The target is a disease resistance protein from Vitis, or possibly one domain of it: MNDPVQVLQALPCLQQLALFRASVVEQMCFETSGFQKLKHLYIGLLMGLKRVNIENGALPQLETLKVGPCPQLEELPLGIRHLTPLTSLEFIDLPEELKLSMIPSKGRNYEIVEHIPNVLFLQRFSRYSTQSLRELAN

The starting binder is a nanobody: QVQLQESGGGLVQAGGSLRLSCAASGSINSNFMFGWYRQAPGKQRELVAVIFRSHSGYADSVKGRFTISRDNAKNTVYLQMDSLRPEDTAVYYCNALDVFGPLEDYWGQGTQVTVSS

The predicted pose of the binder on its target:
Amino acid sequence: MNDPVQVLQALPCLQQLALFRASVVEQMCFETSGFQKLKHLYIGLLMGLKRVNIENGALPQLETLKVGPCPQLEELPLGIRHLTPLTSLEFIDLPEELKLSMIPSKGRNYEIVEHIPNVLFLQRFSRYSTQSLRELAN
Amino acid sequence: QVQLQESGGGLVQAGGSLRLSCAASGSINSNFMFGWYRQAPGKQRELVAVIFRSHSGYADSVKGRFTISRDNAKNTVYLQMDSLRPEDTAVYYCNALDVFGPLEDYWGQGTQVTVSS
Repeated sequence: MNDPVQVLQALPCLQQLALFRASVVEQMCFETSGFQKLKHLYIGLLMGLKRVNIENGALPQLETLKVGPCPQLEELPLGIRHLTPLTSLEFIDLPEELKLSMIPSKGRNYEIVEHIPNVLFLQRFSRYSTQSLRELAN
Repeated sequence: QVQLQESGGGLVQAGGSLRLSCAASGSINSNFMFGWYRQAPGKQRELVAVIFRSHSGYADSVKGRFTISRDNAKNTVYLQMDSLRPEDTAVYYCNALDVFGPLEDYWGQGTQVTVSS
């Protein structure tokens, strides 16, 4: 299955995008210079998605990134560290190991997200209220 | 700002069919993702099906038997459940989330589905 990002990322005026297709895409790559004006990105309903790669220089104006459900996701996209304007990173039904990996005292992935003011979790299979990373660290 | 009301649950024999409805009201827009979740006694709530615009996804346990659909004019989401099995017995909940809004979802009160052997 072709990665839909490859076709869409050249669109010059796109400010909001939802990427959703059942089960067949395992990997997605956001390339340098892609999505120049995109401010809000949702990635979800990709039940087979395992990896998301974000190159340096991709999504240069991204303010919000919402991800999930993506139950097969194996690692956090390391390229989140490049998303300097990102003010909110929001997870829906994230695998628990990945959530815990972002906590400063335990987390190999905290440095990837530490620049982001709001990192939020909505875990609908075990809790129904939204939690922030700040709340979990304390 | 969004209210969800499920209907259509009941008692049915194995192999039978039911159609659940979820009527949505309030501040609904095209960025809402809707889903059906279920919870059997003593178990965690689990995803059954989701729909966003014209695309849908299903848990493996219901694939080929259940169909989620949406009538945008009525703001109503349906779950057609065919070839029902006793293991489908649960309370079925409708869920809604604005994928570009605050990370807050909405739930209905649930409707009981009981499948007898």

The site spans a set of strands and their adjoining loops. Its strands present Ala18, His40, Tyr42, Lys66, Ile92, Leu120 and Leu122, while its loops contribute Phe20, Leu45 and Arg124. The nanobody meets this surface with all three CDR loops and part of its framework. Residues are numbered sequentially along each chain, not by an antibody scheme.

The structures and binding effects here are a model's predictions, presumably sensible but not measured. Each mutant is built on the baseline, the best design so far, and compared with it.

## Mutant 1

The replacements are phenylalanine 52 to histidine and leucine 103 to tyrosine. In CDR2, Phe52 rests on the target's Ala18 and Phe20. In CDR3, Leu103 nestles among target residues including Ile92, Leu120 and Leu122, with a backbone hydrogen bond to Thr130.

The pair is predicted to impair binding severely, and no reliable complex emerges. Histidine may be too polar for its patch, or tyrosine too bulky for its own.

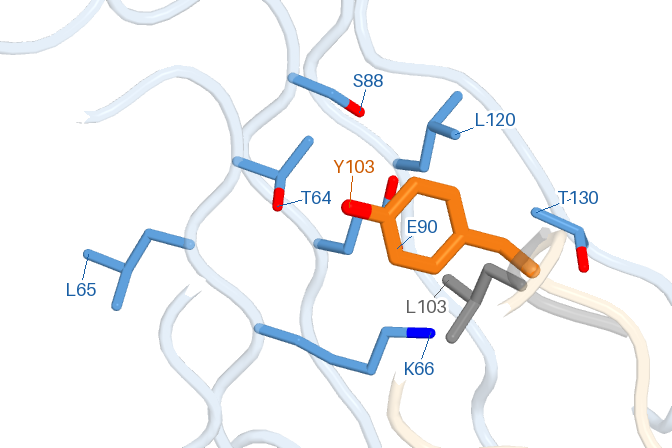
Leucine 103 to tyrosine, overlaid on the baseline near the target's Lys66, Glu90 and Leu120, with the old side chain gray, the new one orange and target residues blue. Throughout, dashed lines are the polar contacts of just the one model drawn; the description keeps to bonds found in a majority of the models.

## Mutant 2

This mutant changes glycine 101 to lysine in CDR3, where the glycine's backbone hydrogen-bonds to the target's Lys66.

The predicted effect is strongly negative, and the binder's placement becomes uncertain. The loop may need glycine's small size or its access to unusual backbone angles.

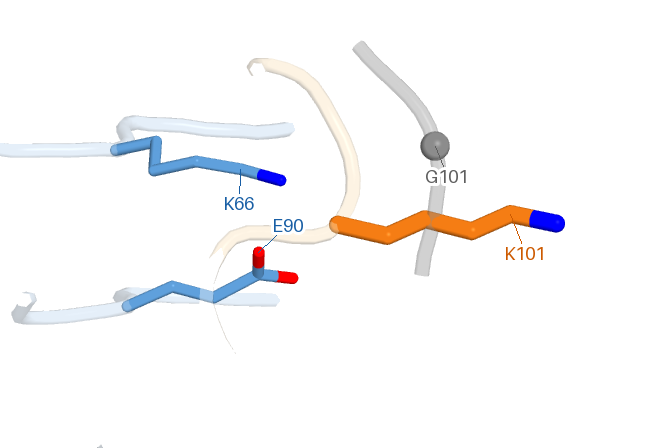
Glycine 101 to lysine, overlaid on the baseline beside the target's Lys66 and Glu90.

## Mutant 3

Here the replacements are isoleucine 51 to phenylalanine, phenylalanine 100 to tyrosine and glycine 101 to serine. Ile51 grazes the target's Leu45, Phe100 lies against its Gln16, Leu17, Ala18 and His40, and Gly101 bonds to its Lys66.

The mutant scores far below the baseline in the prediction, with no dependable docking. Losing the glycine could suffice, though the other replacements may contribute.

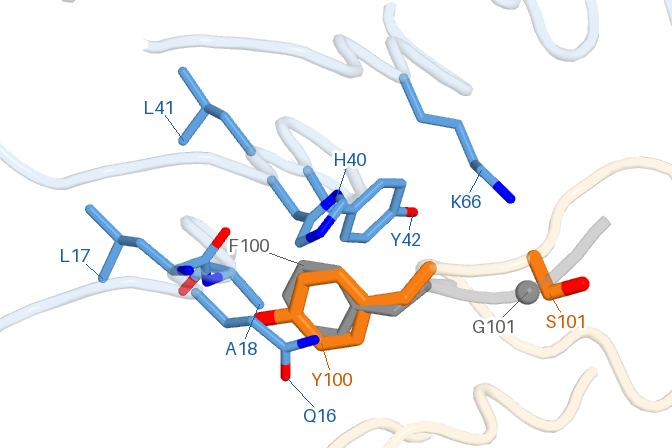
Phenylalanine 100 to tyrosine and glycine 101 to serine, overlaid on the baseline near the target's Ala18, His40 and Lys66.

## Mutant 4

This mutant combines histidine 55 to phenylalanine with leucine 97 to phenylalanine. His55 in CDR2 touches the target's Phe20, and Leu97 in CDR3 touches its Ile92.

Together they are expected to help, and they enter the baseline. Phe97 keeps Ile92 and also reaches the target's Tyr42 and Lys66, whereas Phe55 only brushes Phe20. The binder's Asp105 also gains a salt bridge to the target's Arg124. Fuller coverage of the strands by Phe97 is a plausible explanation, but neither replacement is tested alone.

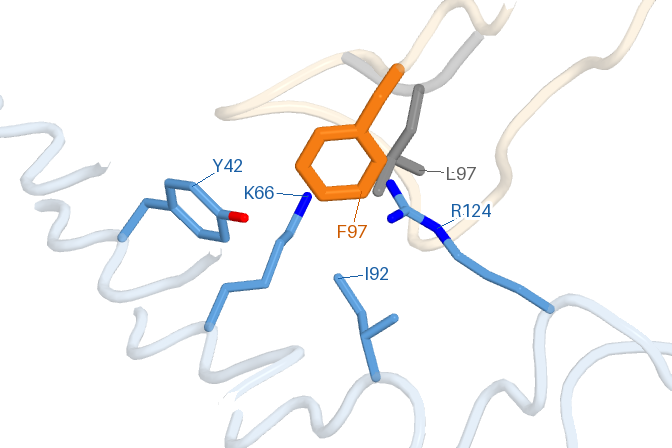
Leucine 97 to phenylalanine among the target's Tyr42, Lys66, Ile92 and Arg124.

## Mutant 5

The replacement is proline 102 to threonine, at a CDR3 position that only skims the target's Lys66.

It comes out far behind in the prediction. Threonine makes the same faint contact, so the contacts do not explain the loss. Proline's rigid ring may shape the loop between Gly101 and Leu103.

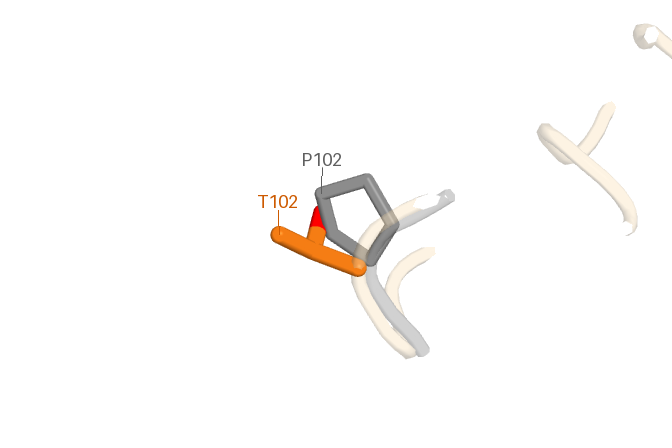
Proline 102 to threonine, with no target residue near enough to draw.

## Mutant 6

The replacements are phenylalanine 34 to methionine in CDR1, and serine 56 to alanine and glycine 57 to tyrosine in CDR2. None of the original residues touches the target consistently.

The set is expected to hurt and is not kept. Tyr57 reaches the target's Ala22 and Met47, while Met34 and Ala56 make no lasting contact. Meanwhile, the binder's Phe52 loses the target's Ala18, and Phe97 loses Lys66. Those losses may outweigh the added surface.

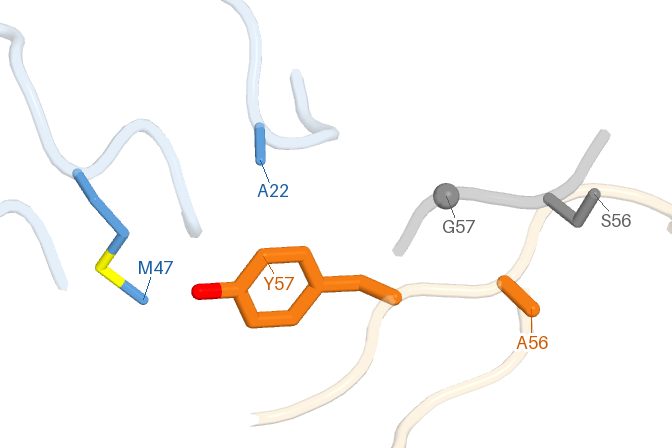
Glycine 57 to tyrosine and serine 56 to alanine, with the target's Ala22 and Met47.

## Mutant 7

This mutant pairs glycine 101 to glutamate with leucine 103 to proline. The original residues make backbone hydrogen bonds to the target's Lys66 and Thr130, respectively, and leucine also covers the patch around Leu120.

The predicted effect is heavily negative, leaving no trustworthy complex. Even a charge complementary to Lys66 does not rescue this pair. Proline restricts the backbone and lacks an amide hydrogen, so both replacements could distort CDR3.

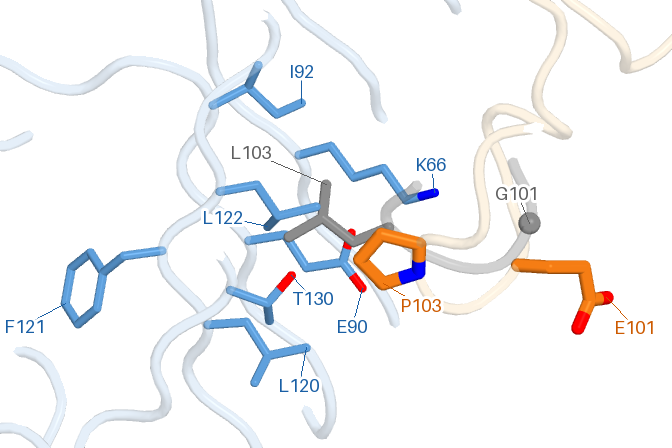
Leucine 103 to proline and glycine 101 to glutamate, near the target's Lys66, Leu120 and Thr130.

## Mutant 8

The replacement is methionine 33 to glutamate in CDR1. In the current baseline, the methionine leans on the target's Phe20.

This is predicted to impair binding greatly, and the docking becomes unreliable. Burying a carboxylate is costly without polar partners, which it may fail to reach in this background.

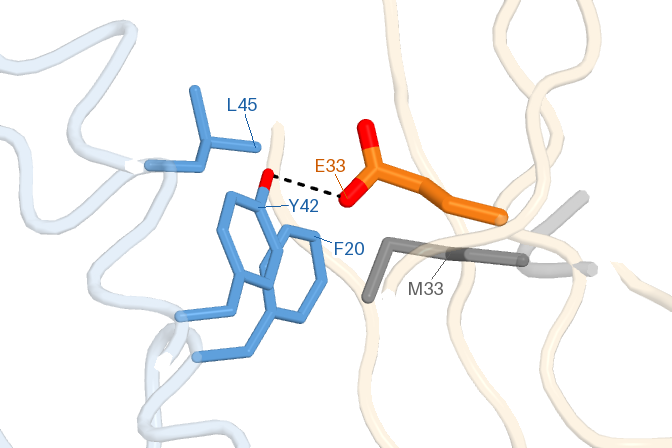
Methionine 33 to glutamate, with the target's Phe20, Tyr42 and Leu45.

## Mutant 9

This mutant changes leucine 103 to phenylalanine. The leucine sits against the target's Lys66, Glu90, Ile92 and Leu120 through Leu122.

It falls far behind in the prediction, without a settled placement. Both side chains are hydrophobic, so shape is the likely problem: a broad, flat ring may not fit where branched leucine does.

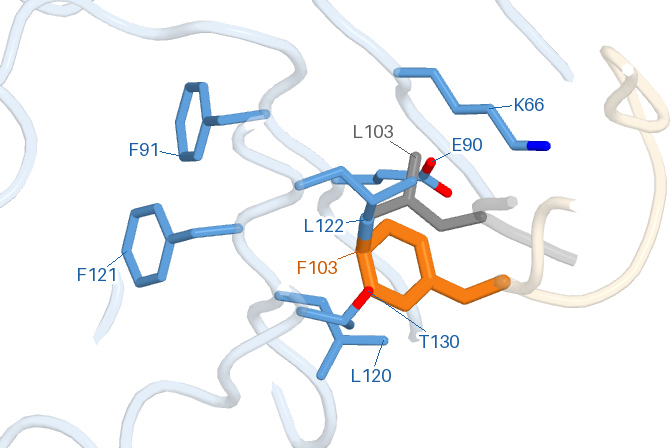
Leucine 103 to phenylalanine near the target's Lys66, Glu90, Leu120 and Leu122.

## Mutant 10

The replacements are methionine 33 to glutamate, serine 56 to alanine and glycine 57 to tyrosine. Met33 touches the target's Phe20, while the other two have no stable contact.

The combination is predicted to improve binding and becomes the baseline. Glu33 retains Phe20, hydrogen-bonds to the target's Tyr42 and forms a salt bridge with its Arg124. Ala56 makes a backbone hydrogen bond to the target's Arg21, and Tyr57 lies against Arg21, Leu45 and Met47. The binder's Asp98 and Val99 lose their backbone bonds to Lys66.

All three replacements have appeared in mutants that fell behind, so context matters. Perhaps the altered CDR2 seats the binder so that glutamate reaches its partners, while Phe34, retained this time, supports the fold.

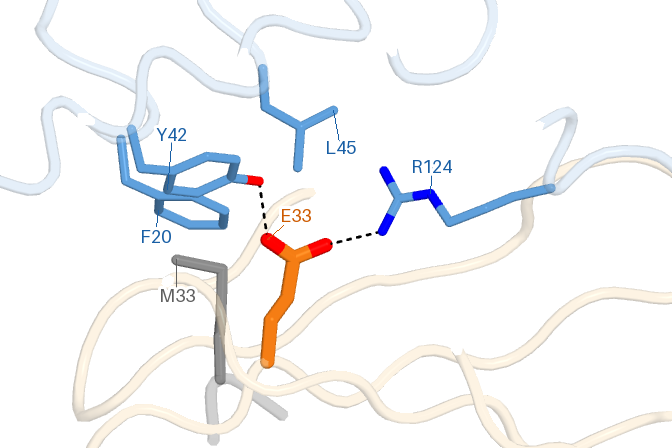
Methionine 33 to glutamate among the target's Phe20, Tyr42, Leu45 and Arg124.

## Mutant 11

The replacement is aspartate 105 to alanine in CDR3. By now the aspartate rests on the target's Leu122, without its earlier salt bridge.

The predicted effect is positive, and alanine joins the baseline. It keeps the Leu122 contact, probably sparing the cost of an unpaired charge against a hydrophobic side chain. In the framework, Tyr37 gains a hydrogen bond to the target's Asp93, and the binder's Arg45 meets the target's Tyr128. Some packing around the target's Phe20 and Leu45 also shifts.

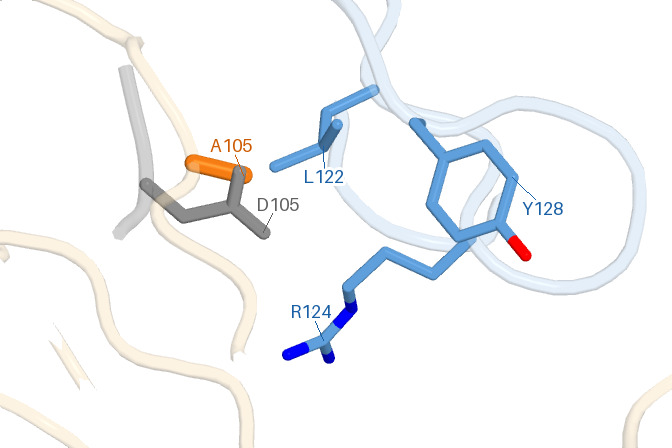
Aspartate 105 to alanine near the target's Leu122, Arg124 and Tyr128.

## Mutant 12

The replacements are asparagine 95 to tryptophan, phenylalanine 100 to serine and leucine 103 to tryptophan. Asn95 hydrogen-bonds to the target's Arg124, Phe100 covers its Ala18 patch, and Leu103 its Leu120 patch.

They are expected to hurt badly, and no convincing complex forms. Crowding from either tryptophan or loss of the phenylalanine ring could be responsible.

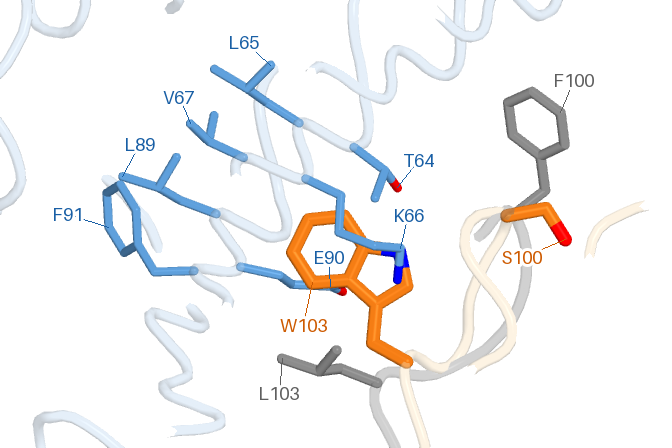
Leucine 103 to tryptophan and phenylalanine 100 to serine, overlaid on the baseline with the target's Lys66, Glu90 and Phe91.

## Mutant 13

This mutant combines phenylalanine 52 to glutamate with phenylalanine 97 to tyrosine. Phe52 touches the target's Ala18 and Phe20, and Phe97 its Tyr42, Lys66 and Ile92.

It scores far below the baseline in the prediction. Glu52 keeps only Phe20, while Tyr97 gains a hydrogen bond to Lys66 but loses Tyr42. The new bond apparently cannot repay the lost packing, though the blame cannot be divided between the replacements.

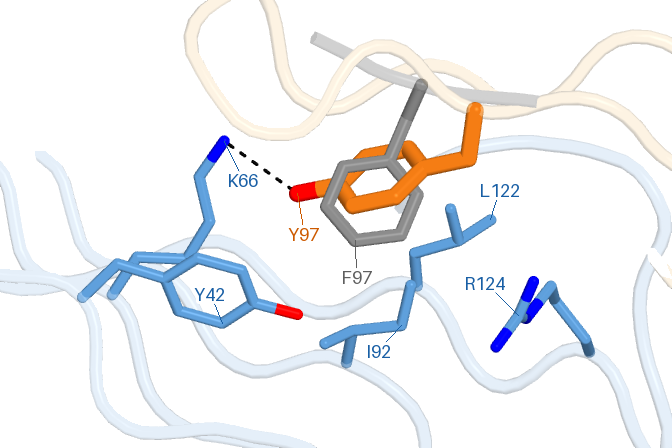
Phenylalanine 97 to tyrosine among the target's Tyr42, Lys66 and Ile92.

## Mutant 14

The replacements are glutamate 33 to methionine, phenylalanine 55 to histidine and aspartate 98 to asparagine. Glu33 engages the target's Tyr42, Leu45 and Arg124, Phe55 touches its Phe20, and Asp98 grazes its Lys66.

The predicted effect is sharply negative, with no secure placement. The starting design docks with Met33 and His55, so either the newer background depends on their replacements or Asp98 matters more than its contact suggests.

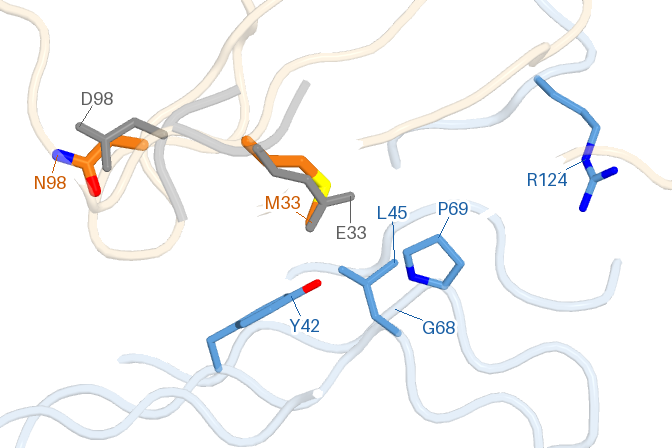
Glutamate 33 to methionine and aspartate 98 to asparagine, near the target's Tyr42, Leu45, Pro69 and Arg124.

## Mutant 15

This mutant changes phenylalanine 100 to serine. The ring lies across the target's Gln16, Leu17, Ala18 and His40.

The replacement is expected to hurt greatly. Serine makes no sustained contact, and the binder's Glu33 and Tyr37 lose their hydrogen bonds to the target's Tyr42 and Asp93. The ring probably anchors the loop and helps position the wider interface.

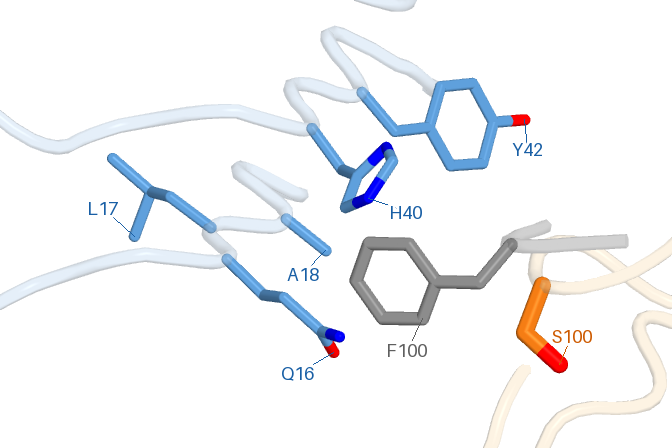
Phenylalanine 100 to serine beside the target's Gln16, Leu17, Ala18 and His40.

## Mutant 16

The replacement is phenylalanine 55 to glutamine, where the CDR2 ring touches the target's Phe20.

Predicted binding is essentially unchanged, and the baseline stays. Glutamine also lies against Phe20, with some reshuffling of contacts elsewhere, suggesting that this position does not require an aromatic ring.

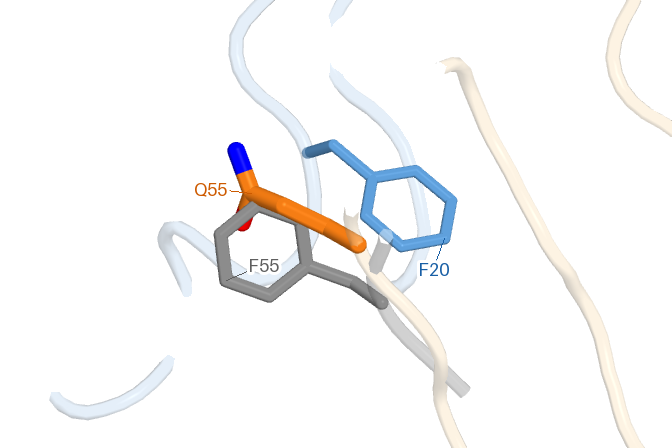
Phenylalanine 55 to glutamine beside the target's Phe20.

## What the predictions favor

The best design is mutant 11, which carries the replacements Glu33, Phe55, Ala56, Tyr57, Phe97 and Ala105. It comes out far ahead of the start in predicted binding, with a confidently modelled interface.

Its sequence is: QVQLQESGGGLVQAGGSLRLSCAASGSINSNFEFGWYRQAPGKQRELVAVIFRSFAYYADSVKGRFTISRDNAKNTVYLQMDSLRPEDTAVYYCNAFDVFGPLEAYWGQGTQVTVSS

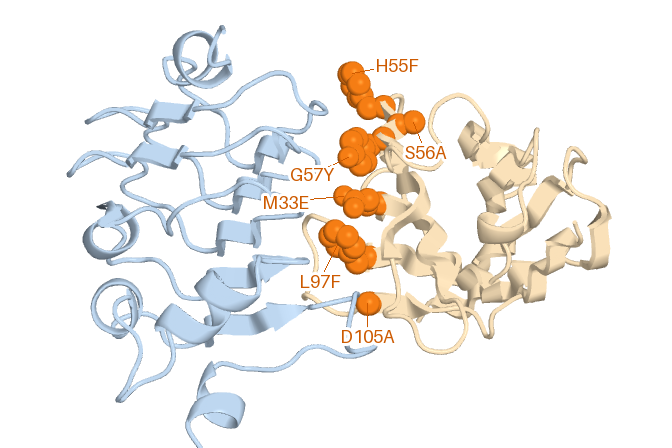
The whole final complex, with the target pale blue, the binder pale orange and side chains that differ from the start as orange spheres.

The predictions favor a CDR3 that fits the target's strands closely. Phe100 covers Ala18 and His40, Phe97 spans Tyr42, Lys66 and Ile92, and branched Leu103 fits beside Leu120 and Leu122. Gly101 and Pro102 appear to maintain the loop's shape, and position 105 prefers small, neutral alanine to aspartate against the target's Leu122.

Around this core, the target's Arg124 draws polar partners from the binder's Glu33, Tyr37 and Asn95, while framework Arg45 and Trp107 engage the target's Tyr128. Glu33 is favored only in company with Ala56 and Tyr57, the latter ending up against the target's Ala22 and Met47. Phe52 is worth keeping over the target's Ala18 and Phe20, although its polar replacements are only tested in combination. Position 55 accepts either phenylalanine or glutamine.

The predictions argue against aromatic bulk at binder position 103, a small polar residue at 100, replacing Gly101 or Pro102, and adding a charge where it cannot reach a partner.